# Side-chain requirements at a minibinder interface with ModE

A protein surface that mixes charged side chains, hydrophobic groups and exposed backbone poses a chemical problem, because a binder must cover the nonpolar parts while compensating any polar group that it strips of water. The site examined here was such a surface on ModE, a bacterial molybdenum-dependent DNA-binding transcriptional regulator.

Target sequence: MNGLEVRSKVWLETEGAPFLGEGRERLLRLIDDCGSISGAARQMGISYRKAWSFIENMEKRVRFPLVHRRKGGARGGTTTLTAETLLLLEKFDALNRGVQEYVDARFAADFLPLNPGEEPKVDKS

Starting 83-residue minibinder: MKFDKAEAAVQRFLDANKREYTFDIKQAKKKDGEPVVAILFFDKNIPSIGGKPHVVVSFPVNPGTTEDDQVDGAQDMMFDYFL

Here is the predicted structure of the unmutated complex.
Amino acid sequence: MNGLEVRSKVWLETEGAPFLGEGRERLLRLIDDCGSISGAARQMGISYRKAWSFIENMEKRVRFPLVHRRKGGARGGTTTLTAETLLLLEKFDALNRGVQEYVDARFAADFLPLNPGEEPKVDKS
Amino acid sequence: MKFDKAEAAVQRFLDANKREYTFDIKQAKKKDGEPVVAILFFDKNIPSIGGKPHVVVSFPVNPGTTEDDQVDGAQDMMFDYFL
């Protein structure tokens, strides 16, 4: 079974709507890396308004702000993740890793053995 | 219905995320009659079967839906599917 792999994807929902997943995590990390929401939006190929709407929707569902906006003028300043957001992402990463490890293990143990029984051993010494 | 802004937004997203697709946007209806805008994606590297798209996403629309609303819906669908 060459090249067969399992992949798994985890996301969190509240009230039947997406709250946090791979895409939203990447957005938050890009904001921190770029220091700006506009830079992150550009890299993800979405509008600034759409990027901000994702942040606002997530903030409505948590009890803390996701980003800190530092003074930088009327056109936007430096934007970084809050300590609470970094902890949230650390917890999400740990959850995601645990699920991936479990799924990978079940795939290897239960799915990949497609042949019933062992192949016969033939010894012609 | 005009899709000029939505087409530009979809192309910008595909370019930024290095997704090798072509696409078509059209107004359609779900089986229950709900009006939608559908985006049909064709993978440039995988032949389609019977000319059918490889991926279809859609979002609901109504007579008041603007081109800006279309961009908003398209970005949501692409974000959820591709990211």

All structures and outcomes were computed, and none was measured experimentally. Each variant carried one binder mutation and was compared with the working design, the best sequence up to that point.

## The C-terminal region and helix 2

L83I altered the binder's terminal loop residue, which grazed target K9, E22, G23, R26 and M44. Set against the working design, the variant was predicted to bind worse. Isoleucine rested on target G23 and made a backbone hydrogen bond to K9, while binder Q75 lost its hydrogen bond to target S47. That distant loss may have outweighed the local gains.

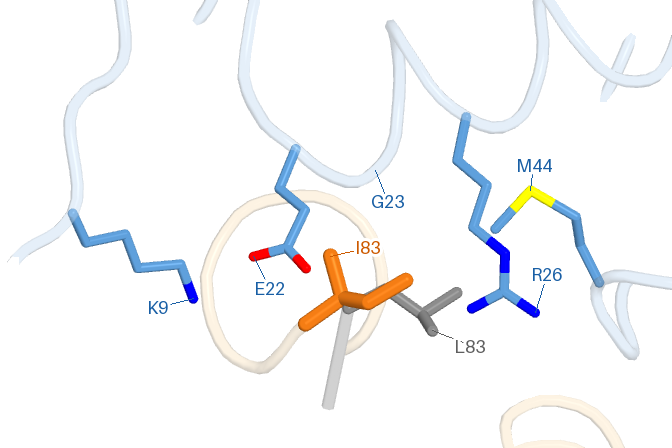
L83I beside target K9, E22, G23, R26 and M44, with the old side chain gray, the new one orange and target residues blue. These views use one predicted model apiece and draw its polar contacts as dashes; a bond that most other predictions lack is treated as absent in the text.

D76E lengthened a helix 2 aspartate that formed a salt bridge with target K50. The mutation produced tighter predicted binding and was carried forward. Glutamate kept the bridge and also packed against target F54, suggesting that the extra methylene supplied useful reach without sacrificing charge.

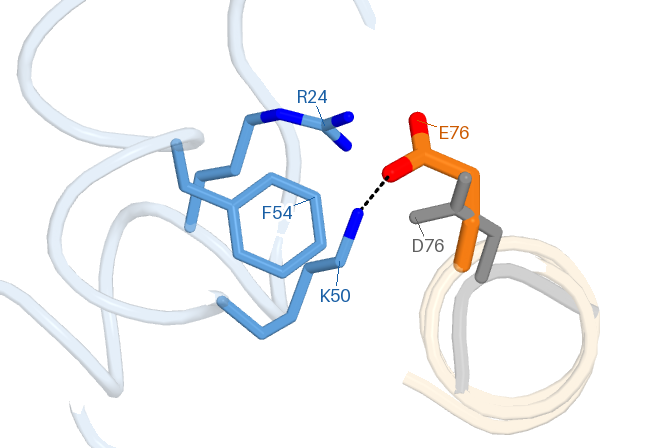
D76E with target R24, K50 and F54.

F82L replaced a helix 2 phenylalanine that had no persistent contact with the target. Its effect on modelled binding was detrimental. Leucine likewise stayed clear of the target, although binder F79 gained contact with target L27 and binder L83 lost a backbone hydrogen bond to target G23. These indirect shifts gave no clear explanation.

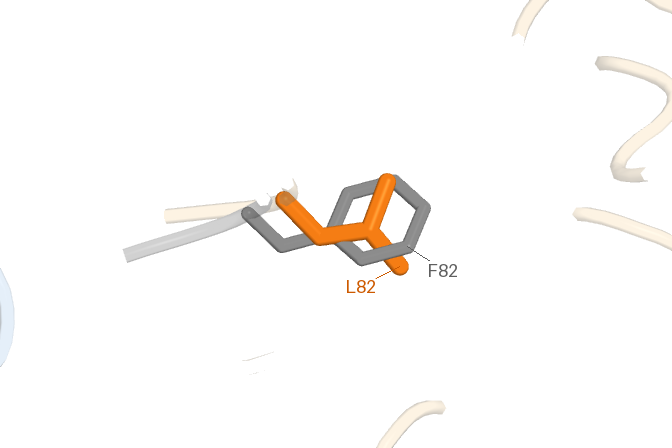
F82L, with no target residue close enough to be drawn.

Y81D put a carboxylate in place of a helix 2 tyrosine that only brushed target K9. The variant's computed binding was judged far worse. Aspartate remained marginal to K9; elsewhere, binder E76 gained a salt bridge to target R24, and binder L83 exchanged its backbone hydrogen bond with target G23 for packing. The cause may have lain within the binder, since aspartate lacks aromatic bulk and supports helices poorly.

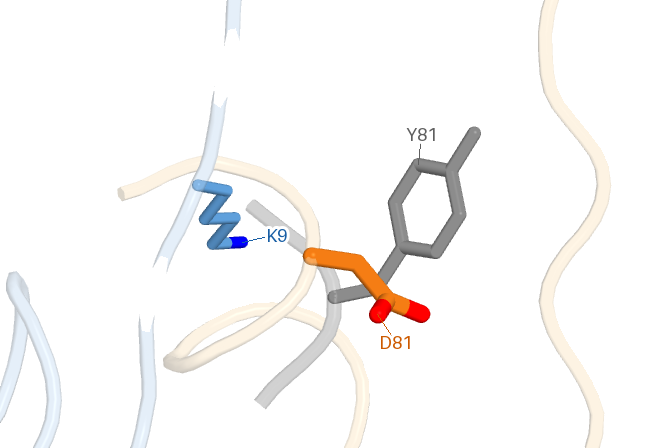
Y81D with target K9.

M77Q made a helix 2 position with no lasting target contact more polar. It gave roughly equivalent predicted binding, and methionine was retained. Glutamine did not engage the target either, consistent with a minor role in recognition.

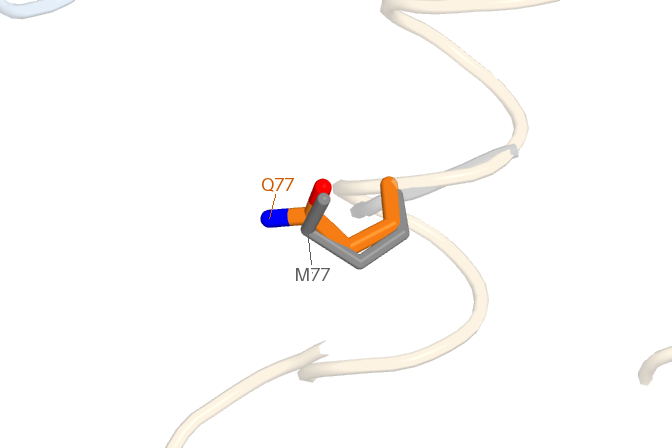
M77Q, with no target residue within drawing range.

## Contacts around the target's M44 to K50 segment

Q75L removed a helix 2 amide from a side chain that lay against target I46 and K50 and hydrogen-bonded to both the backbone and side chain of S47. The predicted effect was strongly detrimental. Leucine kept only the I46 contact, probably failing because a hydrocarbon cannot replace those hydrogen bonds.

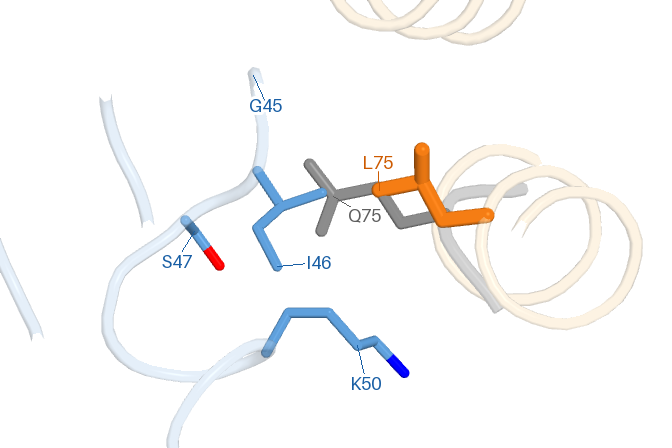
Q75L with target G45, I46, S47 and K50.

E76V exchanged the glutamate that paired with target K50 and touched F54 for a short, branched residue. Compared with the working design, it was predicted to bind far worse. The binder could not be placed reliably, so no new contacts could be assigned. Loss of charge and reach was a plausible cause.

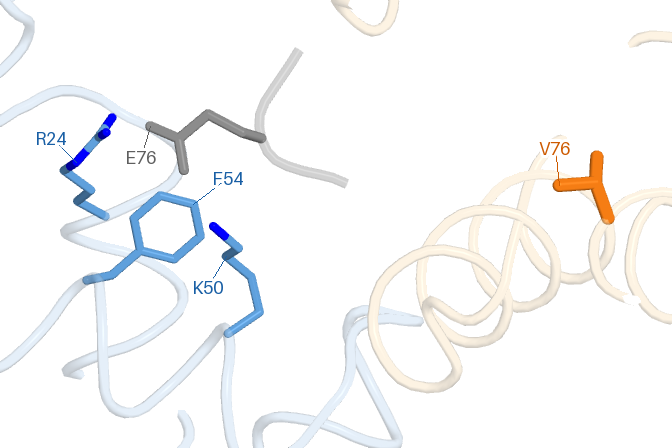
E76V laid onto the earlier design's pose, with target R24, K50 and F54.

Q75G deleted the side chain that bonded to target S47 and packed against I46 and K50. It produced much looser computed binding. No dependable bound arrangement emerged, and glycine may have both removed those interactions and made the helix more flexible.

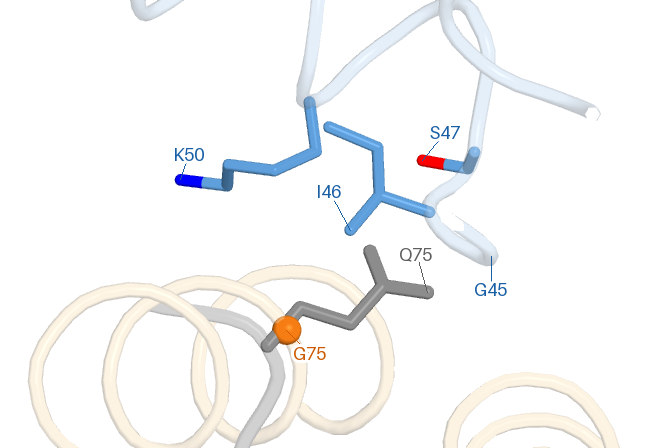
Q75G with target G45, I46, S47 and K50.

E76I placed a larger branched hydrocarbon where glutamate met target K50 and F54. Its effect on predicted binding was severely unfavorable. Isoleucine scarcely reached either residue. Together with the aspartate and valine results, this suggested that the position needed both length and negative charge.

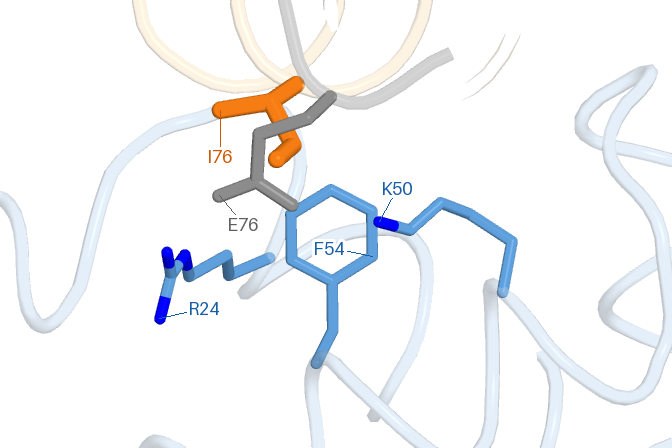
E76I with target R24, K50 and F54.

N17Q extended a helix 1 amide that hydrogen-bonded to target R26 and the backbone of M44. Modelled binding was judged about the same, and asparagine stayed. Glutamine made both bonds, so this position apparently accommodated either amide length.

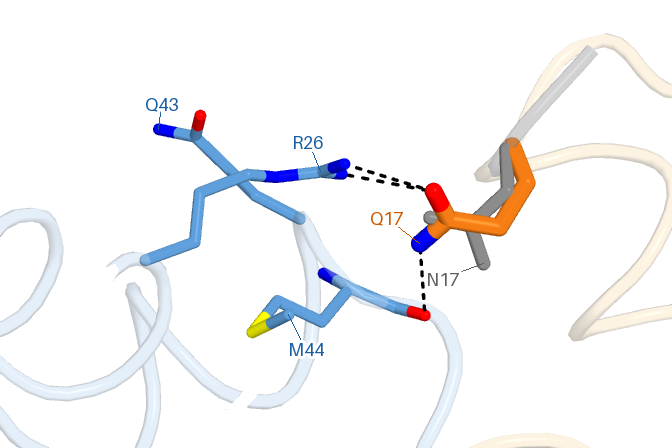
N17Q with target R26, Q43 and M44.

Q75R introduced a positive charge where glutamine engaged target I46, S47 and K50. It led to far weaker predicted binding. The model offered no trustworthy placement, but arginine may have been too long for the S47 bonds and repelled by nearby K50.

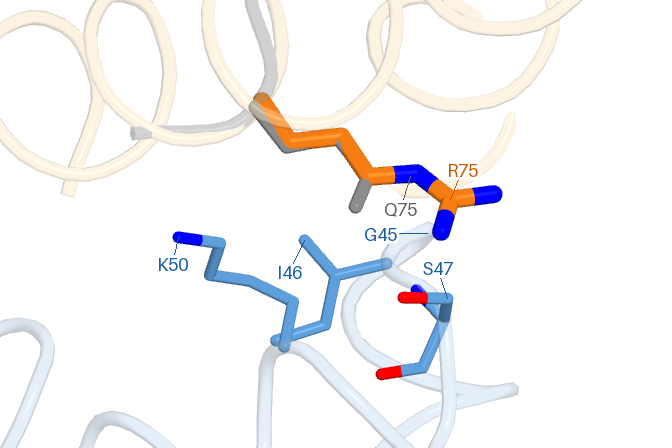
Q75R laid onto the earlier design's pose, with target G45, I46, S47 and K50.

## The binder's loops and the patch around target I46

R19L replaced a loop arginine that made no stable contact with the target. The computed effect on binding was favorable, and the mutation joined D76E in the working design. Leucine made no stable contact either, leaving the gain unexplained by the interface. Removing a positive charge might have helped against this basic site.

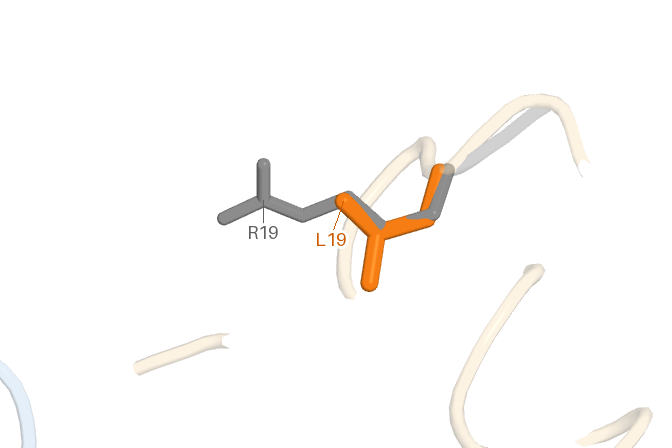
R19L, with no target residue near enough to be shown.

Q75L was made in this new background, where glutamine touched target I46 and held both hydrogen bonds to S47. The variant was predicted to bind worse than the working design. Leucine packed against target I46 and K50, which suggested that nonpolar contact did not compensate for the missing amide.

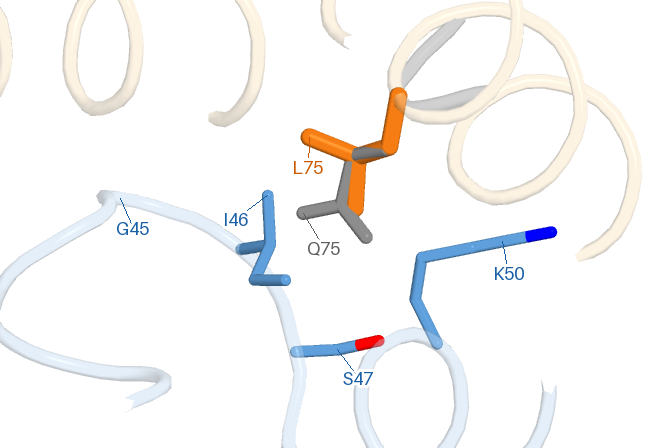
Q75L with target G45, I46, S47 and K50.

F13L reduced a helix 1 side chain that rested on target I46. It yielded looser modelled binding. Leucine touched target G45 as well as I46, and binder D72 gained packing against target K50, so the contacts did not account for the decline. The aromatic ring may have filled the space better.

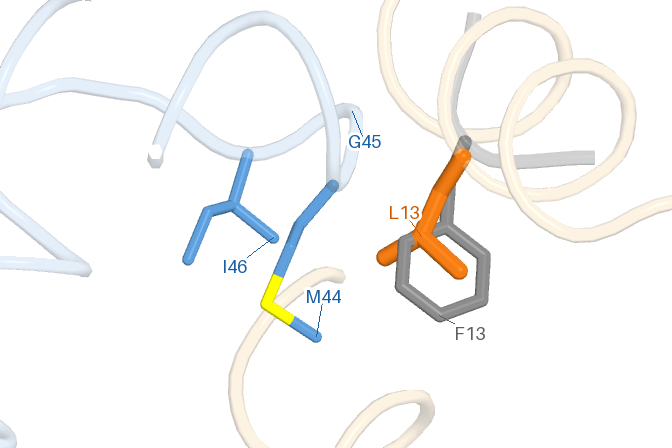
F13L with target M44, G45 and I46.

F79V shrank a helix 2 residue that spanned target G23, R24, M44, I46 and F54. Its effect on predicted binding was beneficial, and it was carried forward. Valine retained G23, M44 and F54. Binder E76 gained a salt bridge to target R24, and binder D72 and E76 both packed against target K50, although binder L83 lost its backbone hydrogen bond to target G23. The smaller residue may have let the helix's acidic face settle closer to its partners.

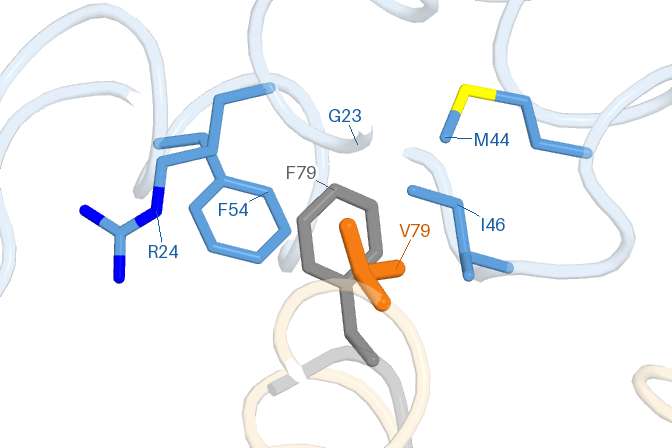
F79V with target G23, R24, M44, I46 and F54.

Q75L was then made alongside V79, again replacing a glutamine that bonded to target S47 and lay against I46 and K50. Its computed binding was judged far worse. Leucine preserved both packing contacts, and binder D72 gained a backbone hydrogen bond to target K50. The lost S47 bonds, common to all three backgrounds, remained the likeliest cause.

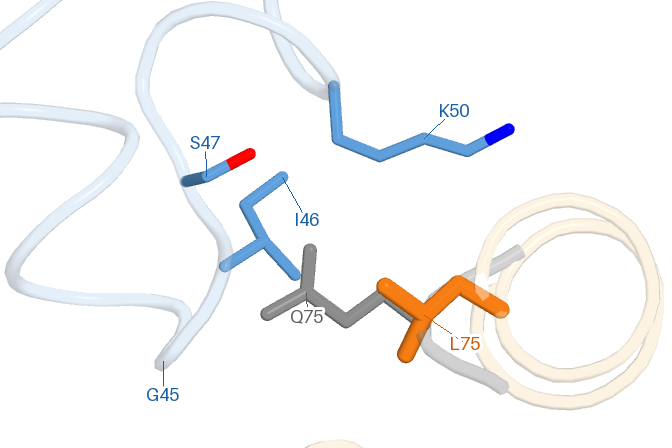
Q75L with target G45, I46, S47 and K50.

V61I enlarged a loop residue that had no consistent target contact. It produced essentially unchanged predicted binding and was not retained. Isoleucine also found no partner on the target, which probably explained its indifference.

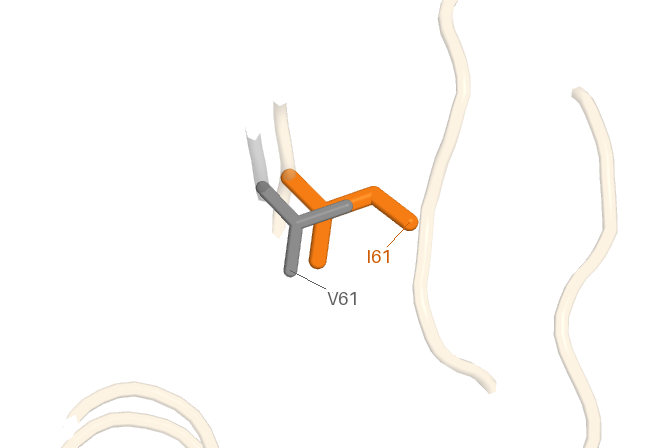
V61I, with no target residue close enough to appear.

## The assembled interface

The best design combined R19L, D76E and F79V. It was predicted to bind far better than the starting sequence, and its interface was modelled with confidence.

Final sequence: MKFDKAEAAVQRFLDANKLEYTFDIKQAKKKDGEPVVAILFFDKNIPSIGGKPHVVVSFPVNPGTTEDDQVDGAQEMMVDYFL

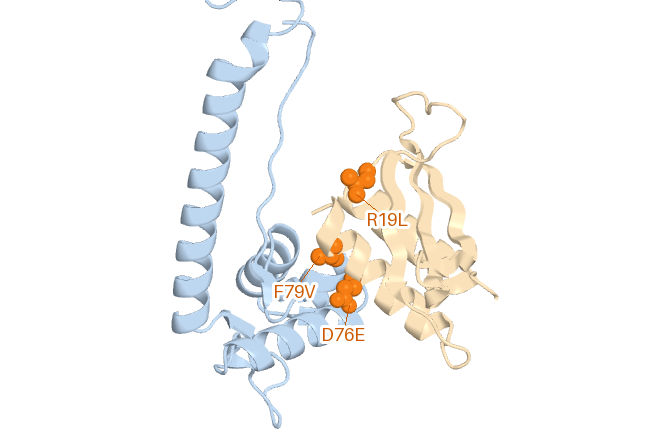
The final complex, with the target pale blue, the binder pale orange and side chains that differ from the start as orange spheres.

The predictions favored an acidic helix 2 facing the target's basic residues. Binder D69 paired with target R49, binder D72 with target K50 and binder D80 with target R24, although none of these was varied. At binder position 76, glutamate bridged target R24 and K50 and reached F54; aspartate served less well, and valine and isoleucine were strongly disfavored. Position 75 called for glutamine, whose amide bonded to target S47, and did not tolerate leucine, glycine or arginine.

Hydrophobic positions appeared to reward fit over bulk. The predictions preferred valine at binder position 79, against target G23, M44 and F54, but phenylalanine at position 13, against target I46. Either amide at binder position 17 satisfied the backbone of target M44, and leucine was preferred to arginine at position 19. They also favored keeping binder Y81, F82 and L83, where each substitution tried weakened computed binding despite little direct contact with ModE.